# Side-chain replacements in a minibinder for a Bacillales DNA-binding protein

A lone arginine stands among glutamates and hydrophobic side chains at this site on the target, a DNA-binding protein from Bacillales.

Target sequence: MKIKITKSGMKKDEGFFRTEFGEGRGIWCGAPVEPDTETDVEFELSELLMRWVDILPVPTSEFNTRLEGDKVVFTGVLENIEEDGTGFLRIGEGLVMFECLGEPMALGVFVEVQVRNVSIYPLSI

Starting binder, 63 residues: SRIKRMQIAMADAALAAIQAGEPEETLYRRIREKGKEFPPRAFEQELLKFLKRLRRWKARVAQ

The two are predicted to dock like this:
Amino acid sequence: MKIKITKSGMKKDEGFFRTEFGEGRGIWCGAPVEPDTETDVEFELSELLMRWVDILPVPTSEFNTRLEGDKVVFTGVLENIEEDGTGFLRIGEGLVMFECLGEPMALGVFVEVQVRNVSIYPLSI
Amino acid sequence: SRIKRMQIAMADAALAAIQAGEPEETLYRRIREKGKEFPPRAFEQELLKFLKRLRRWKARVAQ
């Protein structure tokens, strides 16, 4: 997933970033980059998310990345949840993996995924 | 199964790059090239799982 790191946050290695679909915040886990450098990345969401609490269906068909208080909210299509609770959110051409529990959810619909902690790993081209 | 074959292919590509002392960028390129043998969306899901495991393995060997 392609992003730009836009500015430093309050914590060490914390940065604000921009995707094609909006803004987020996370811990940069790579070598320092110049601000506004476009970088292909993998997001790691380390929290165990609860379906129907942290992952909610939404009546939109638009991808989004936004900040809400202390959370980052990813909006996309719930592409898959494996039997062990490994889930995949499609955001444009990007894919975000997470771990989840709770009541079953329909796949192929737009959802919001809310997290407090995002780690950002650069991918070489 | 196809999933198992995808994971083995990625592991083989990663091991080859590591044994050759190649930079991390070459490692990711080798893995992505192996992915062309598989359905793109299924491979992308397996790739994310593999990269998470690879990161954890690297952290352990650095201790």

All structures and outcomes here are computed, with each replacement's effect inferred from a predicted interface rather than measured. Each variant is made from, and compared with, the best design so far. Residues belong to the binder unless labelled as the target's.

## 1. E44W and R55E

Is this variant predicted to bind more tightly or more loosely than the starting design?

Result: Far more loosely. On helix 3, Glu44 originally forms a salt bridge with target Arg90, and Arg55 with target Glu42 and Glu44. The variant cannot be placed confidently. Both charge pairings become impossible, and Glu55 probably adds repulsion, though neither replacement is isolated.

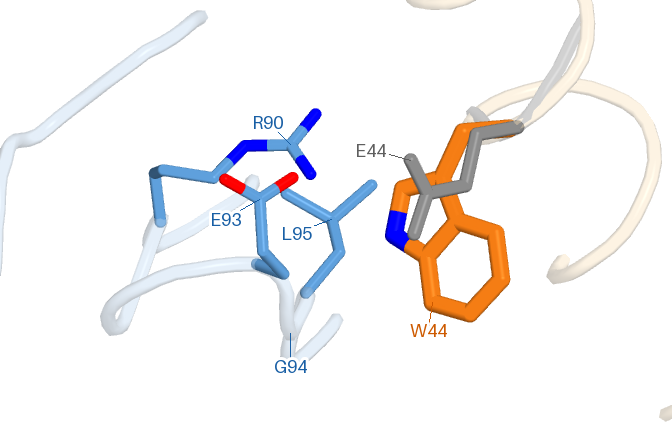
E44W laid onto the earlier pose, with the old side chain gray, the new orange, and target Arg90, Glu93 and Leu95 blue. Dashes in these pictures mark polar contacts in a single prediction; some don't hold up in repeat predictions, and the text doesn't count them.

## 2. Q45L and L48W

Are these replacements tolerated without loss of predicted affinity?

Result: No, much is lost. On helix 3, Gln45 hydrogen-bonds to target Glu79 and Asn80, while Leu48 rests against target Glu42, Phe88, Leu95 and Met97. Leucine cannot make those bonds, and tryptophan may be too bulky. No reliable pose emerges.

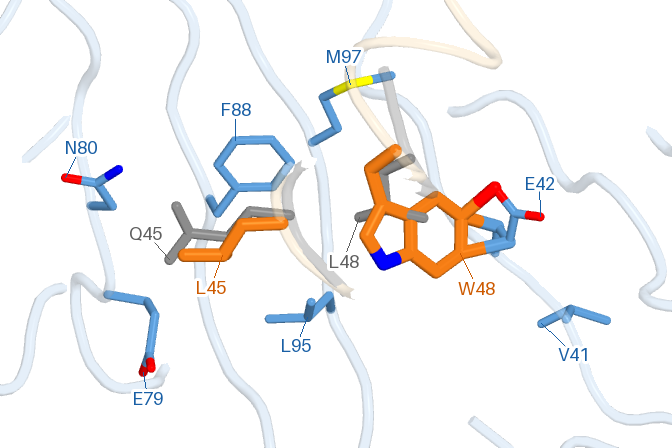
Q45L and L48W beside target Glu79, Asn80, Phe88, Leu95 and Met97.

## 3. R2L and R56K

What is the expected affinity change?

Result: None to speak of, so the starting design stays. Neither position, on helices 1 and 3 respectively, touches the target steadily before or after.

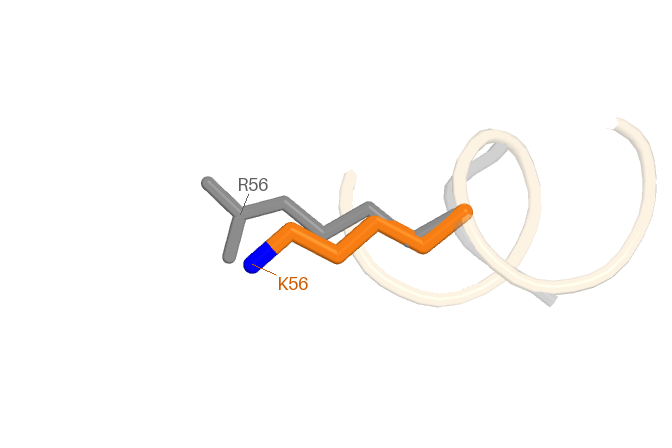
R56K, with no target residue close enough to draw.

## 4. Q45N and K52H

Would these replacements be predicted to mature affinity?

Result: No, they erode it severely, leaving the pose uncertain. Asparagine keeps the amide of Gln45 but may be too short to reach target Glu79 and Asn80. Replacing Lys52, which lies against target Met97, could also contribute.

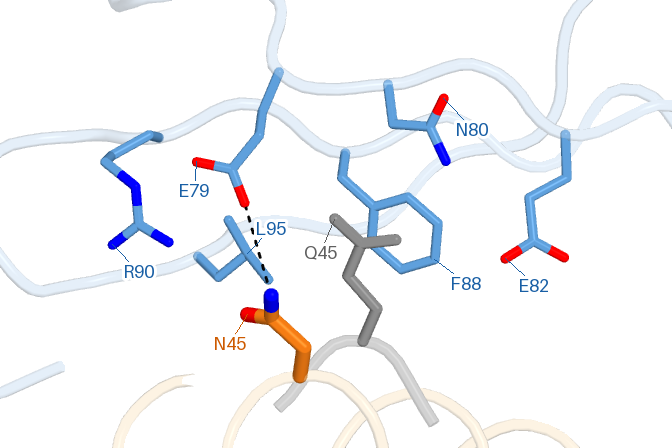
Q45N near target Glu79, Asn80 and Phe88.

## 5. E44Q and R60E

Where does predicted affinity land relative to the best design so far?

Result: Above it, and both replacements carry forward. Gln44 exchanges the salt bridge with target Arg90 for a hydrogen bond and adds another to the backbone of target Glu93. A neutral amide may suit this mixed-charge spot. Position 60 makes no steady contact, but its contribution cannot be excluded.

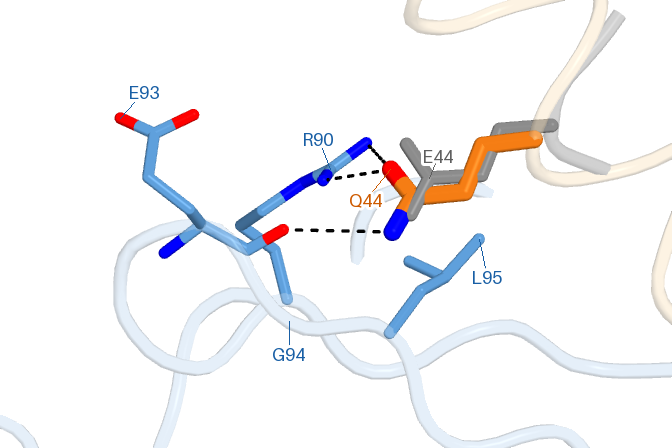
E44Q beside target Arg90, Glu93 and Leu95.

## 6. E24K and L48P

Do these replacements make the modelled association less stable?

Result: Yes, far less stable, with no dependable pose. Position 24 on helix 2 has no steady contact to lose. Proline is the likelier cause, since it removes the hydrophobic reach of Leu48 and tends to break helices.

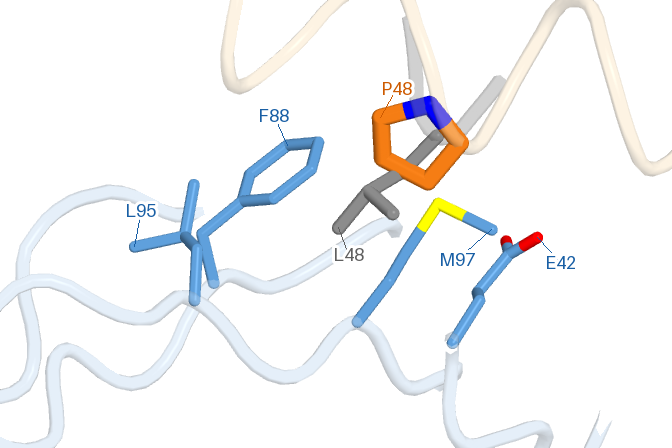
L48P with target Glu42, Phe88, Leu95 and Met97.

## 7. L48F and L51K

Is this variant a tighter or a looser binder in the prediction?

Result: Looser. Phe48 keeps target Leu95 and Met97 but trades target Phe88 for target Phe43 and Glu44. Lys51 forms a salt bridge with target Glu42, which leucine only touches, while Arg55 loses its own bridge there. The new contacts may come at the expense of better ones.

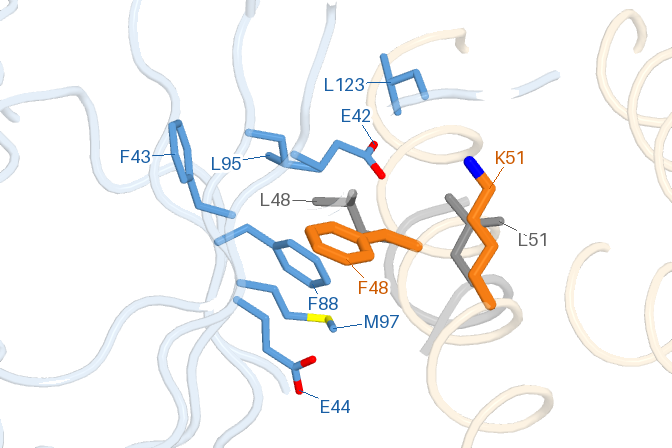
L48F and L51K among target Glu42, Phe43, Glu44, Phe88 and Met97.

## 8. Y28N and F43W

Is this pair tolerated without loss of computed affinity?

Result: Yes, it even improves, and both are kept. On helix 2, Tyr28 only grazes target Leu123, whereas Asn28 hydrogen-bonds to target Ser124 and touches target Ile125. Ile31, Arg32 and Leu47 also engage this tail, perhaps because the smaller side chain makes room. Position 43 has no steady contact, though it could act indirectly.

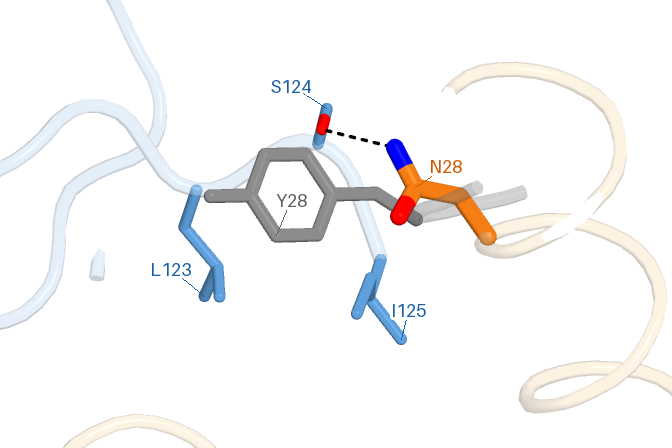
Y28N beside target Leu123, Ser124 and Ile125.

## 9. T26D and E60A

What change in affinity is expected?

Result: Essentially none, and neither is kept. These positions, on helices 2 and 3, lack steady target contacts in both designs.

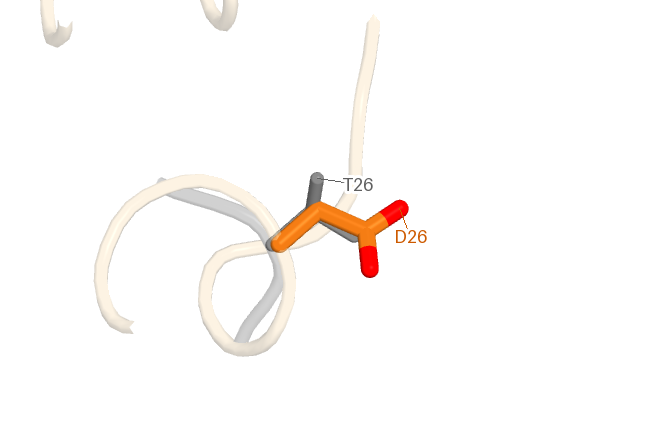
T26D, with no target residue within drawing range.

## 10. M10Y and R29A

Would the prediction count this pair as affinity-maturing?

Result: No, it erodes affinity. Neither position, on helices 1 and 2, holds a target contact before or after, so the contacts do not explain the loss.

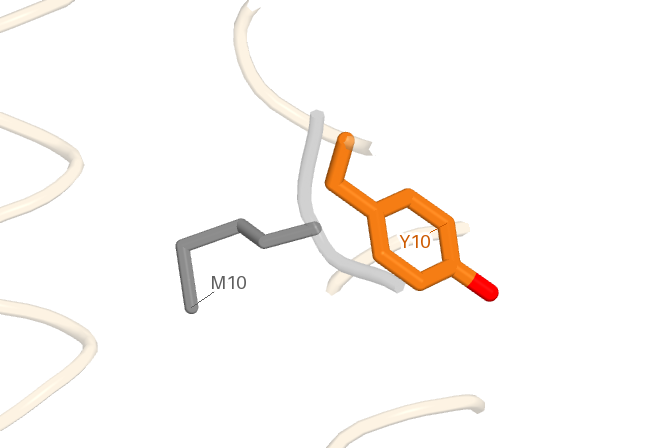
M10Y, with the old binder laid onto the new pose and no target residue nearby.

## 11. N28L and R55P

Where does this variant's modelled affinity stand against the best design so far?

Result: Far below it, with no trustworthy pose. Leucine cannot keep the hydrogen bond from Asn28 to target Ser124. Proline cannot replace the salt bridges from Arg55 to target Glu42 and Glu44, and may distort helix 3.

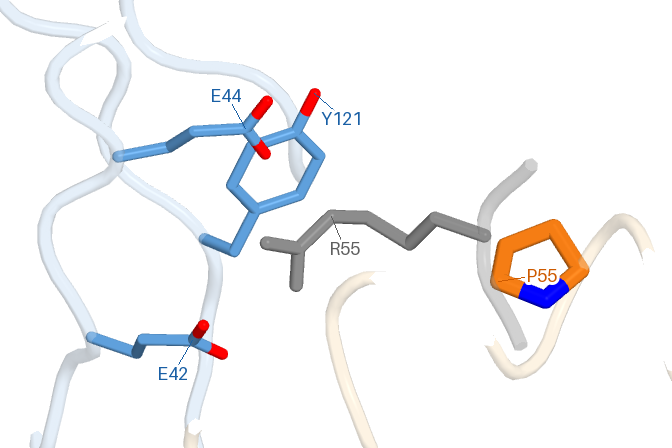
R55P laid onto the earlier pose, near target Glu42, Glu44 and Tyr121.

## 12. L51I and K52G

Does this pair destabilize the predicted association?

Result: No, stability is about the same, and the pair is not adopted. Position 51 stays hydrophobic, shifting from target Glu42 to target Ile125. Glycine gives up the contact of Lys52 with target Met97 and its salt bridge with target Glu99, suggesting these are dispensable or offset by Ile51.

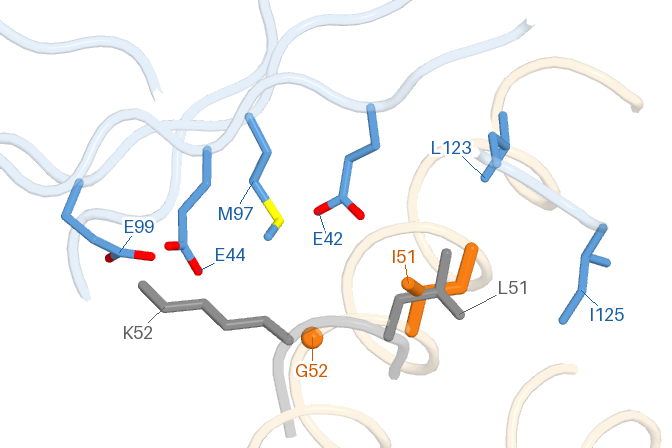
L51I and K52G with target Glu42, Met97, Glu99 and Ile125.

## 13. K49Q and L51N

Is binding expected to be tighter or looser?

Result: Looser. On helix 3, Gln49 hydrogen-bonds to target Glu82 in place of lysine's salt bridge and loses touch with target Thr86. Asn51 swaps packing for a hydrogen bond to target Glu42. These bonds may not repay the lost charge pairing and hydrophobic surface.

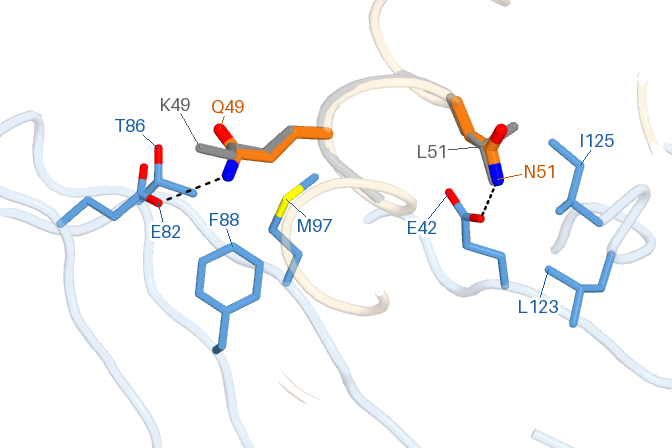
K49Q and L51N near target Glu42, Glu82, Thr86 and Phe88.

## 14. Q7M and L27V

Can the binder take these replacements without losing predicted affinity?

Result: Yes, it even gains, and both carry forward. Neither position, on helices 1 and 2, contacts the target steadily. Elsewhere, Lys4 gains a salt bridge with target Glu82, and Phe50 and Leu51 reach target Ile125, although Asn28 loses its hydrogen bond. The helices may settle differently against one another.

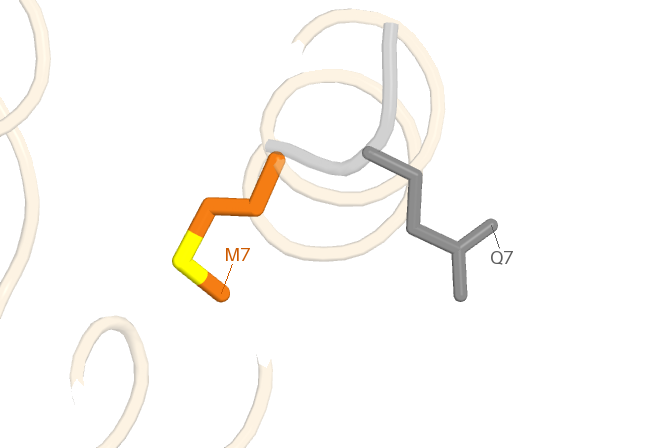
Q7M, with no target residue near enough to show.

## 15. L47N and L48S

How is affinity expected to change?

Result: It decreases sharply. Asn47 loses leucine's contact with target Ile125. Ser48 hydrogen-bonds to target Glu42 and retains target Met97 but loses target Leu95. Small polar side chains probably cover these hydrophobic surfaces poorly.

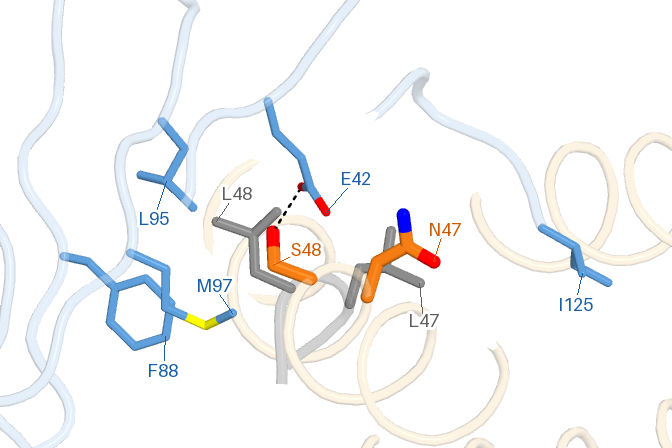
L47N and L48S with target Glu42, Leu95, Met97 and Ile125.

## 16. K49I and K52L

Would this variant be expected to mature affinity?

Result: No, it erodes it greatly, and the binder's placement becomes uncertain. Hydrophobic side chains cannot reproduce the salt bridges of Lys49 and Lys52 with target Glu82 and Glu99. Since variant 12 tolerates losing Lys52, Lys49 may matter more.

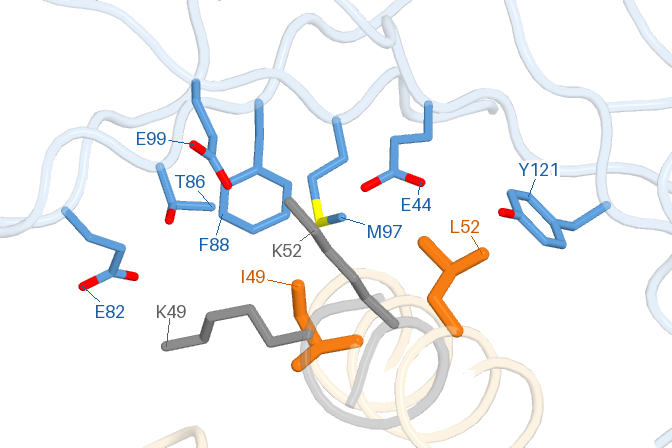
K49I and K52L near target Glu82, Phe88, Met97 and Glu99.

## 17. I31F and L51K

Where does computed affinity land relative to the best design so far?

Result: Below it. On helix 2, Phe31 loses isoleucine's contact with target Ile125, and Arg32 releases the backbone of target Ser124. Lys51 keeps leucine's contacts and adds a salt bridge with target Glu42, which, as in variant 7, brings no net benefit to the pair.

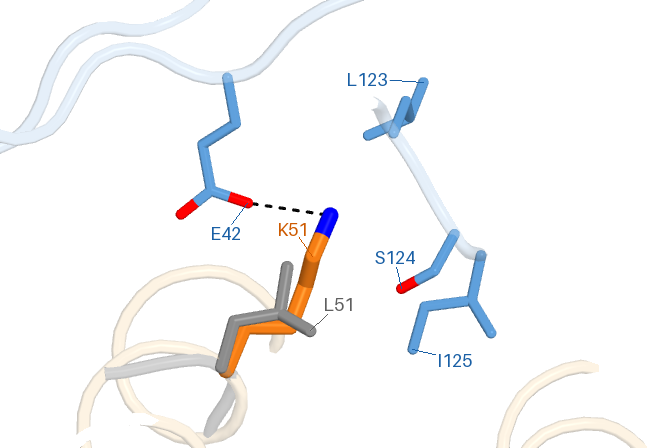
L51K beside target Glu42, Ser124 and Ile125.

## 18. R41W and L48V

Is the modelled association less stable with these replacements?

Result: Yes, less stable. On helix 3, Trp41 still touches target Arg90 and removes a close pairing of positive charges. However, the shorter Val48 keeps target Met97 without reaching target Leu95, and Leu47 loses target Ile125. Lost packing may outweigh any electrostatic relief.

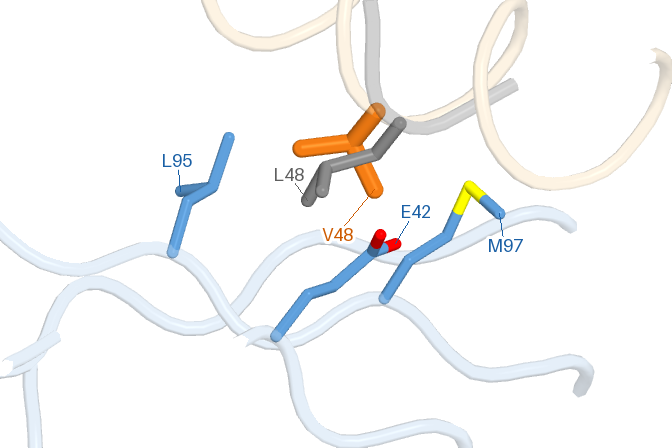
L48V with target Glu42, Leu95 and Met97.

## 19. N28H and Q44E

Is this variant predicted to be a tighter or a looser binder?

Result: Neither; it roughly matches the best design so far, which stays. His28 retains target Ile125 and bonds to the backbone of target Ser124 as Arg32 lets go. Glu44 regains its salt bridge with target Arg90 but loses the backbone bond to target Glu93. These trades may cancel.

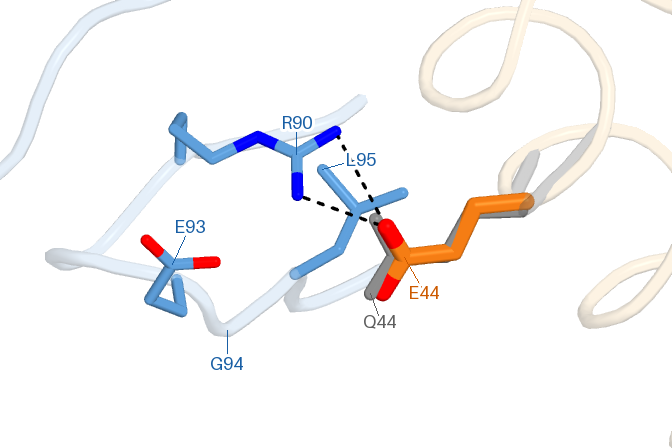
Q44E beside target Arg90, Glu93 and Leu95.

## What this target wants from a binder

The best design overall is variant 14, carrying Q7M, L27V, Y28N, F43W, E44Q and R60E. It is predicted to bind far better than the start, with a confidently modelled interface.

Final sequence: SRIKRMMIAMADAALAAIQAGEPEETVNRRIREKGKEFPPRAWQQELLKFLKRLRRWKAEVAQ

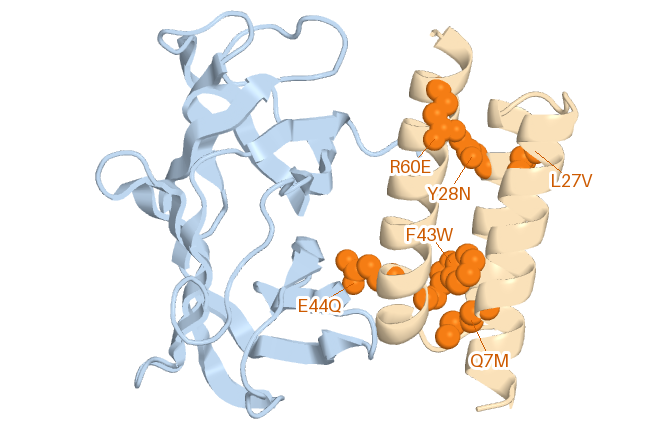
The final complex, with the target pale blue, the binder pale orange and side chains differing from the start as orange spheres.

Because replacements come in pairs, preferences at single positions remain inferences. The predictions favor an interface carried by helix 3, with Leu48 against target Leu95 and Met97; every variant with a larger, smaller or polar residue there fares worse. Around it, they favor Gln45 reaching target Glu79 and Asn80, positive Lys49 at target Glu82, and Arg55 at target Glu42 and Glu44. Position 44 suits glutamine or glutamate facing target Arg90.

At the target's tail, they favor asparagine or histidine at 28, with hydrophobic side chains at 31, 47, 50 and 51 around target Ile125. They argue against proline in helix 3, removing the positive charges at 49 and 55, and exchanging hydrophobic packing for an extra polar contact.